The binder covered a mostly helical surface of VapC, a bacterial endonuclease that cleaves initiator tRNA. Aromatic and aliphatic side chains lined this patch, with acidic and basic residues set among and around them.

The target sequence was: MSLDDVLSGVARLGLDTAPIIYFVKAHPRYDAVMTEVFRRIADGTITGVTSVITLTEVLVHPLRQGRRELQLEYRDLLLQSANFEIVPLDVAAAERAADLRARYNVRTPDALQLAAALAAGCDAFLTNDASLKRVTEIKVLVVAELPSR

The starting design, a minibinder of 63 residues that met the target through its second helix, was: MTLEEEEGMSAEYLKPMAIKTKFRLADIEYNRGKGDDAVIEANLREAKRDLETMKILIIEKEQ

Predicted complex (target, then binder):
Amino acid sequence: MSLDDVLSGVARLGLDTAPIIYFVKAHPRYDAVMTEVFRRIADGTITGVTSVITLTEVLVHPLRQGRRELQLEYRDLLLQSANFEIVPLDVAAAERAADLRARYNVRTPDALQLAAALAAGCDAFLTNDASLKRVTEIKVLVVAELPSR
Amino acid sequence: MTLEEEEGMSAEYLKPMAIKTKFRLADIEYNRGKGDDAVIEANLREAKRDLETMKILIIEKEQ
């Protein structure tokens, strides 16, 4: 099964924080597949979608270390990239997240990411956490399970 | 990545590479003076040259 087969029918792809970090830091195992995902975003085949949770999560370490240039690069990626959307969390997303947490026992940040992806009309949600596959409202893709070609 | 390889790539391949190079530059800049200075400065010059080349090529390919 190819990456094209796995992403068949996915026009809007929700992205958890870890896949984005794997791409920007060139993860030794996942760099190639994440680069190919971002290539599809760059050519407009896929719209990448993430929530403001991702922004919070990527900024913590740069802020603690005083790394201004890294802060700016994360902001540029998440807020200024073509074919890439960052979505806020509103009351409806919070209530959806509570429902997901109550039913699937997922942690609140994960529930909020999933709720944001659902609210944004994402066809799939890409994460490093295989336990999120128990959530059935959206097709959950796990980076480690993606085909390398 | 060589200049020849970059010139042969379309913009959608260059854009992810440019993003990763910007993050690599931020890491190299942060580590200046914290390790082998000659190696760090060489990596910095190479990454800056690569990024500038990619930016020019992306602009040209999208005209």
């Amino acid at each position: 099964m190819s990456l094209d087969d796995v992403l068949s029918g996915v026009a809007r792809l929700g992205l958890d924080t870890a896949p984005i970090i794997y791409f920007v830091k060139a993860h030794p195992r996942y760099d190639a597949v994440m680069t190919e995902v971002f290539r599809r975003i760059a050519d407009g085949t896929i719209t990448g979608v993430t929530s403001v949770i991702t922004l919070t999560e990527v900024l913590v370490h740069p802020l603690r270390q005083g790394r201004r240039e890294l802060q700016l690069e994360y902001r540029d990626l998440l807020l200024q990239s073509a074919n890439f959307e960052i979505v806020p969390l509103d009351v409806a997303a919070a209530e959806r997240a509570a429902d997901l947490r109550a039913r699937y026992n997922v942690r609140t940040p994960d529930a909020l990411q999933l709720a944001a992806a659902l609210a944004a009309g994402c066809d799939a949600f890409l994460t490093n956490d295989a336990s999120l596959k128990r959530v059935t409202e959206i097709k959950v893709l796990v980076v480690a399970e993606l085909p390398s070609r | 990545m060589t200049l020849e390889e970059e010139e042969g790539m379309s913009a959608e391949y260059l854009k992810p590479m440019a993003i990763k190079t910007k993050f690599r530059l931020a890491d190299i800049e942060y580590n200046r003076g914290k390790g082998d200075d000659a190696v760090i400065e060489a990596n910095l010059r190479e990454a800056k040259r690569d990024l500038e080349t990619m930016k020019i090529l992306i602009i040209e390919k999208e005209q």

Every structure and every effect on binding described here was a computational estimate, plausible perhaps, but never measured. Each design was made from the best one so far, called the parent sequence, and compared with it.

The first design carried K22N, an edit predicted to be harmful. Lys22, in the binder's second helix, had formed salt bridges with the target's Glu73 and Asp76. Asparagine still touched Glu73 but made neither bridge, and the binder shifted on the surface. A short, neutral side chain was probably a poor substitute for a long, positive one beside these acids.

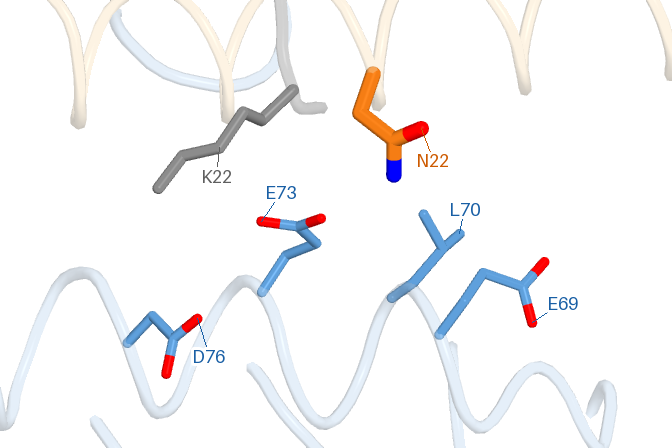
The K22N edit, with the old side chain in gray, the new one in orange, and target residues Glu69, Leu70, Glu73 and Asp76 in blue. In every panel, a dashed line is a polar contact in that particular model; the description keeps to bonds found in a majority of the models.

D27Y gave a far poorer predicted binder. Farther along the same helix, Asp27 had paired with the target's Lys25 and Arg67. With tyrosine there, the model could not place the binder reliably. Lost charge pairing and the bulk of the ring were both plausible causes.

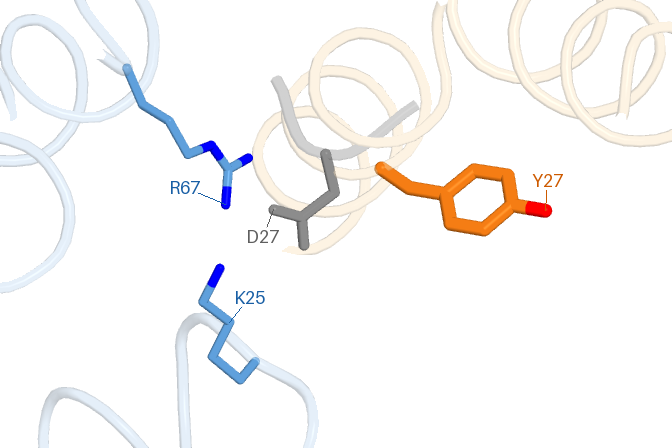
D27Y laid onto the parent's pose, beside target residues Lys25 and Arg67.

With E29A, the design was far less likely to bind, by the model, and no dependable complex emerged. Glu29 sat in the second helix but had made no consistent contact with the target, so the contacts did not explain this result.

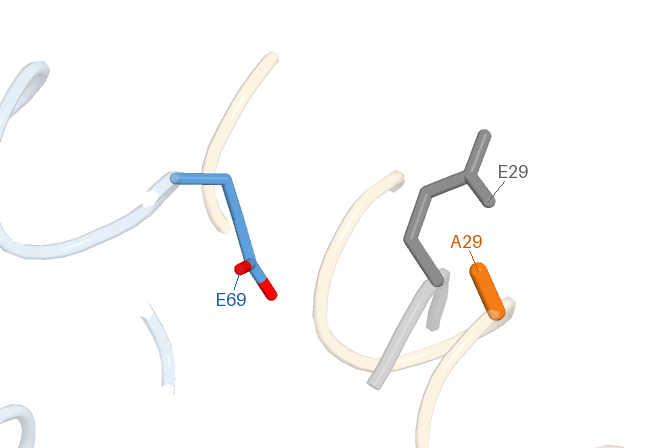
E29A, shown with target residue Glu69.

I19H was predicted to be very harmful. The binder's Ile19 had rested against the target's Phe23 and Leu77, whereas the histidine variant found no convincing position. A polar imidazole ring presumably suited these oily neighbours much less well than a branched hydrocarbon did.

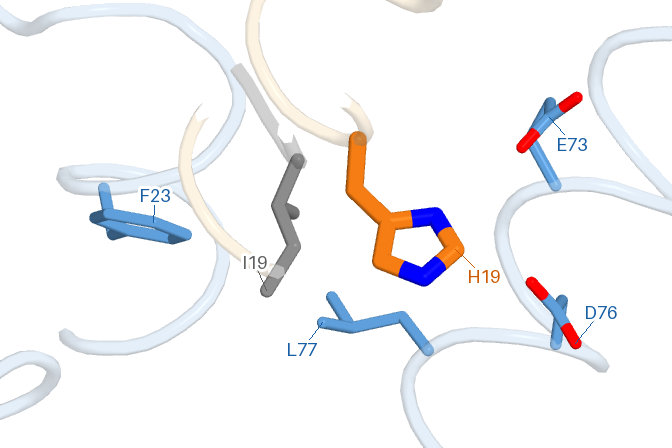
I19H among target residues Phe23, Glu73, Asp76 and Leu77.

The next design combined K20Q, K22R and D27F, and it was a much poorer predicted binder. Lys20 had lain against the target's Phe23, formed a salt bridge with its Asp31 and hydrogen-bonded to its Thr35. Glutamine removed that positive charge, and phenylalanine removed the negative one facing the target's Lys25 and Arg67, while arginine preserved the charge of Lys22. The binder's placement became uncertain. The lost charges were reasonable suspects, but the three effects could not be separated.

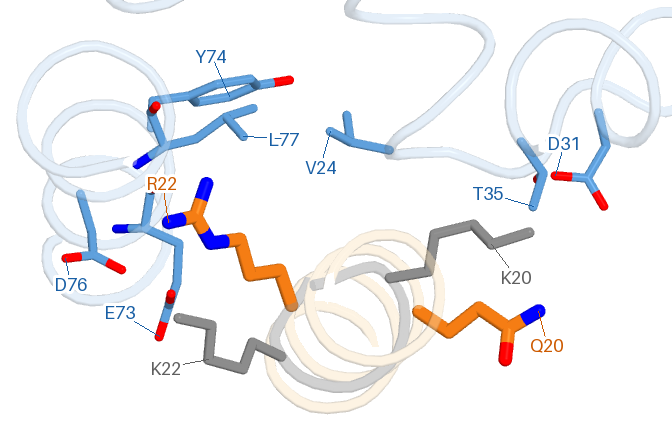
K22R and K20Q laid onto the parent's pose, with target residues including Asp31, Thr35, Glu73 and Asp76.

Together, P16L, K22R and D27Y made binding far less likely, by the model. The binder's Pro16 had nestled among the target's Phe23, Phe38, Arg39 and Ala42, and there was no trustworthy structure to show what leucine did there. D27Y alone had already caused a similar setback, so this design said little about the other two edits.

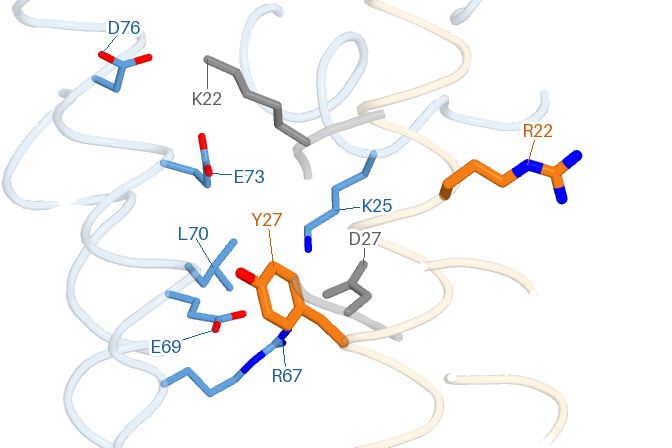
K22R and D27Y laid onto the parent's pose, with target residues including Lys25, Arg67, Glu73 and Asp76.

M17S was predicted to do great harm. Met17, in the binder's second helix, had only grazed the target's Thr35, yet serine left the model unsure where the binder belonged. So faint a contact did not account for the outcome. Methionine may have supported the helix or its packing in a way that small, polar serine could not.

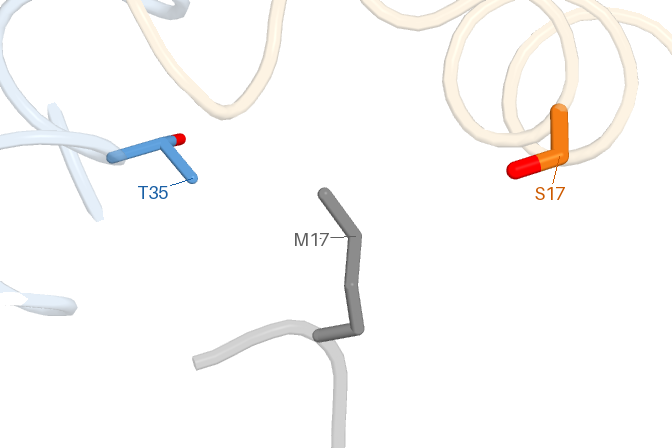
M17S laid onto the parent's pose, near target residue Thr35.

Y13F produced a far better predicted binder. Tyr13, early in the second helix, had leaned on the target's Arg39. Phenylalanine kept that contact and also reached Phe38 and Ala42. Removing the hydroxyl probably let the ring settle against nonpolar surface without the cost of burying a polar group. The whole binder shifted as well: its Met17 met the target's Phe23, its Ile19 met Glu73, and its Glu12 left Arg39 and the negatively charged Asp43 to touch Ala82, which may have relieved repulsion between the two acids. This design replaced the starting one as the parent sequence.

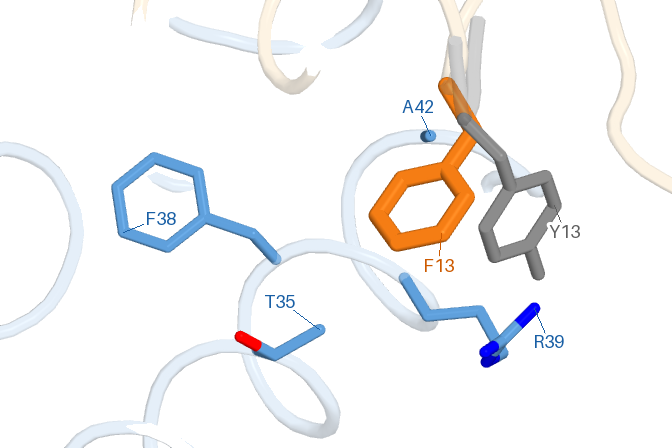
Y13F, with the old binder laid onto the new pose, beside target residues Thr35, Phe38, Arg39 and Ala42.

Adding L25I was predicted to be helpful. Neither leucine nor isoleucine at this second-helix position kept in touch with the target, so the contacts offered no reason, although a subtle change in the binder's own packing was possible. The edit was carried forward with Y13F.

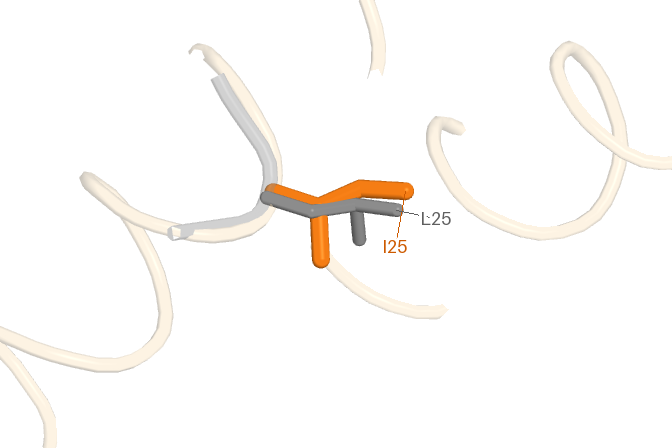
L25I, with no target residue close enough to be drawn.

I19V was predicted to be harmless, though no improvement, and was not kept. In the parent sequence, Ile19 touched the target's Glu73, Asp76 and Leu77. The shorter valine reached only Glu73, and the binder's Met17 lost contact with the target's Thr35. Set beside I19H, this suggested that aliphatic character mattered more here than exact size.

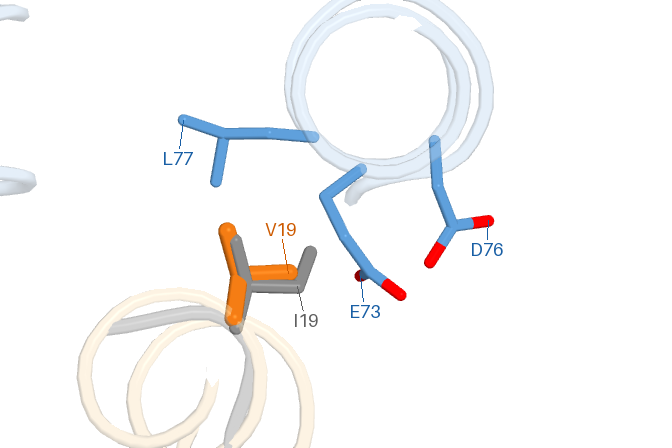
I19V beside target residues Glu73, Asp76 and Leu77.

With P16W, the design was about as likely to bind as before, by the model. Pro16 by now touched only the target's Phe23, whereas tryptophan also spread over Phe38, Leu77, Leu78, Ser81 and Phe84. Elsewhere, the binder's Ile19 and Phe23 exchanged some partners, and its Met17 parted from the target's Thr35. There was room for a large ring, but the adjustments may have offset the extra packing. The parent sequence retained proline.

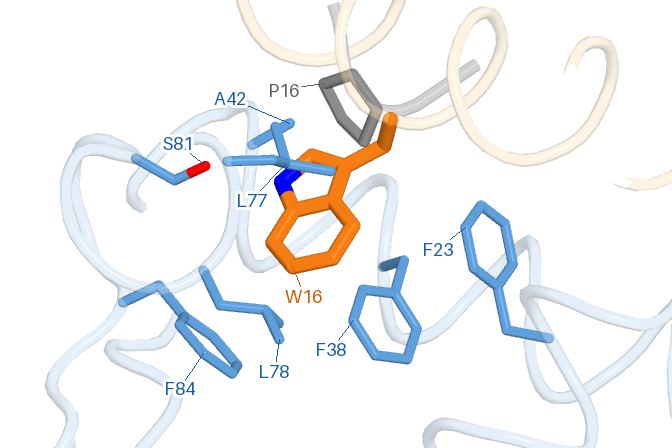
P16W with target residues including Phe23, Phe38, Leu77, Leu78, Ser81 and Phe84.

The combination of F13H, F23A and D27E was predicted to be severely harmful, and it yielded no reliable complex. Histidine put a polar ring where Phe13 had lain against the target's Thr35, Phe38, Arg39 and Ala42. Alanine removed the ring of the binder's Phe23 from among the target's Val24, Leu70, Glu73 and Tyr74. Glutamate kept the charge facing the target's Lys25 but lengthened its reach. Lost hydrophobic packing seemed a likely cause, though no single edit could be blamed.

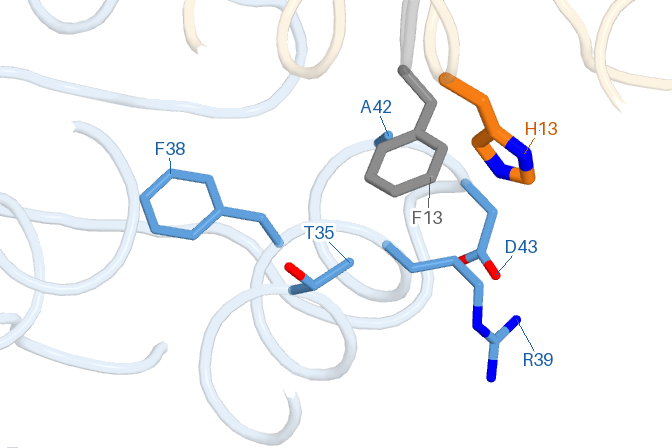
F13H with target residues Thr35, Phe38, Arg39, Ala42 and Asp43.

F23W made a poorer predicted binder. Tryptophan retained the contacts with the target's Val24, Leu70 and Tyr74, gave up Glu73, and added Lys25, His61 and Pro62. Meanwhile, the binder's Asp27 lost its salt bridge to Lys25. The larger ring may have disturbed that pairing, at a cost its broader contact did not repay.

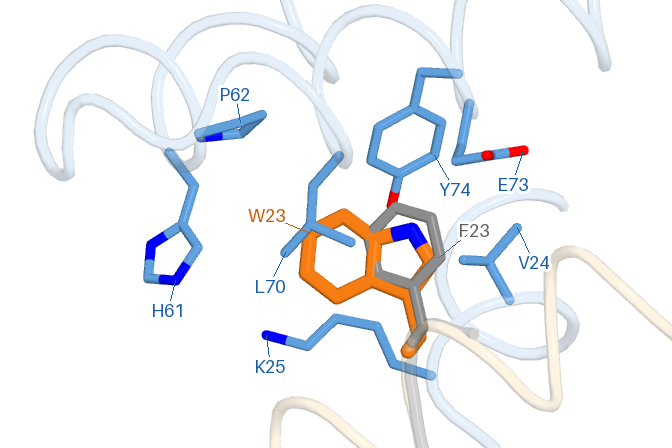
F23W among target residues including Val24, Lys25, His61, Pro62, Leu70 and Tyr74.

D50S was predicted to be neutral and was not adopted. This position lay in the binder's third helix, where neither aspartate nor serine engaged the target. The contact between the binder's Met17 and the target's Thr35 disappeared without evident consequence.

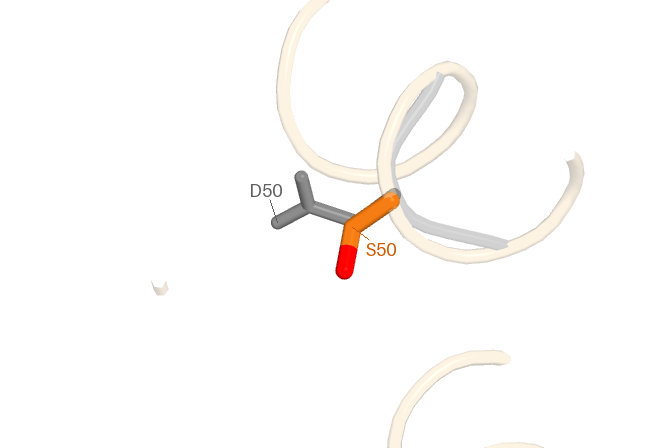
D50S, with no target residue near enough to be shown.

A design bearing F13Q, K20A and K22H was a far poorer predicted binder, with no credible placement on the target. Glutamine replaced the ring that had rested on the target's Phe38, Arg39 and Ala42. Alanine could not reproduce the salt bridge and hydrogen bond from Lys20 to the target's Asp31 and Thr35, and histidine, shorter than lysine and mostly uncharged, was unlikely to maintain the bridge to Glu73. Any of these losses could have contributed.

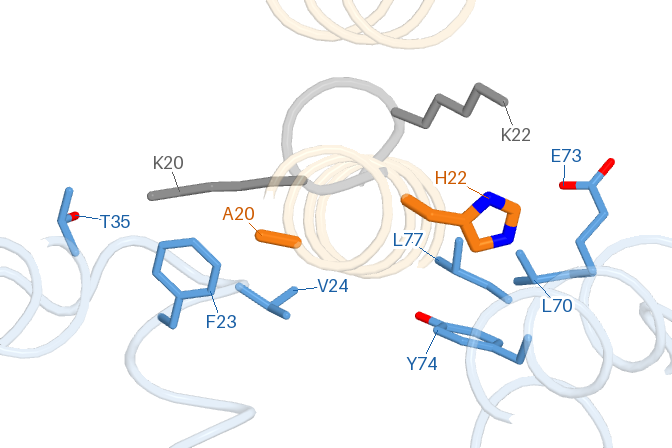
K20A and K22H, with target residues including Phe23, Val24, Thr35 and Glu73.

E6M, I28L and Y30D together made the design more likely to bind, by the model. Position 6 in the first helix and position 28 in the second had no lasting target contact before or after. Tyr30 had touched the target's Arg67 in the starting design but no longer did so consistently in the parent sequence, whereas Asp30 formed a salt bridge with it. That charge pair was the most visible explanation, although none of the edits was tested alone. All three were kept.

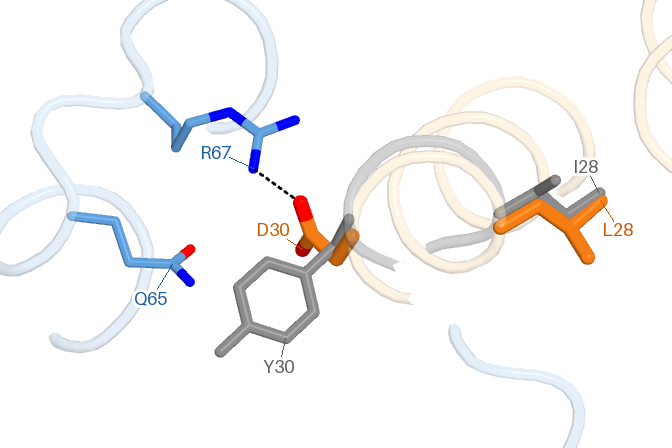
Y30D and I28L, with target residues Gln65 and Arg67.

The best design overall carried E6M, Y13F, L25I, I28L and Y30D. It was a far better predicted binder than the starting design, with a confidently modelled interface, and its sequence was: MTLEEMEGMSAEFLKPMAIKTKFRIADLEDNRGKGDDAVIEANLREAKRDLETMKILIIEKEQ

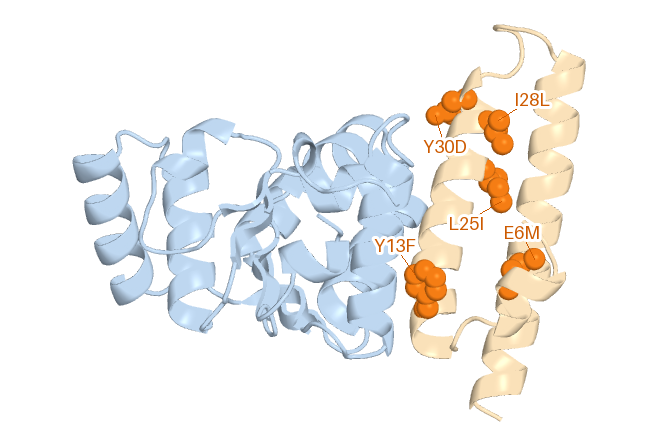
The whole final complex, with the target in pale blue, the binder in pale orange, and the side chains that differed from the start as orange spheres.

Against this target, the predictions favored a helix with a nonpolar face bordered by complementary charges. On the binder, that meant phenylalanine at position 13 against the target's Phe38, Arg39 and Ala42, isoleucine or valine at 19, and phenylalanine at 23 among the target's Val24, Leu70 and Tyr74. Position 16 accepted either proline or tryptophan. The preferred design also paired its Lys20 and Lys22 with the target's Asp31 and Glu73, and its Asp27 and Asp30 with the target's Lys25 and Arg67, although positions 20 and 30 were only ever edited alongside others.

The predictions argued against histidine at binder position 19, asparagine at 22, tryptophan at 23, and tyrosine at 13 or 27. They also favored keeping the binder's Met17, Ile25 and Glu29, whose effects the contacts did not explain. In the model, well-matched chemistry appeared to count for more than simply touching more of the target.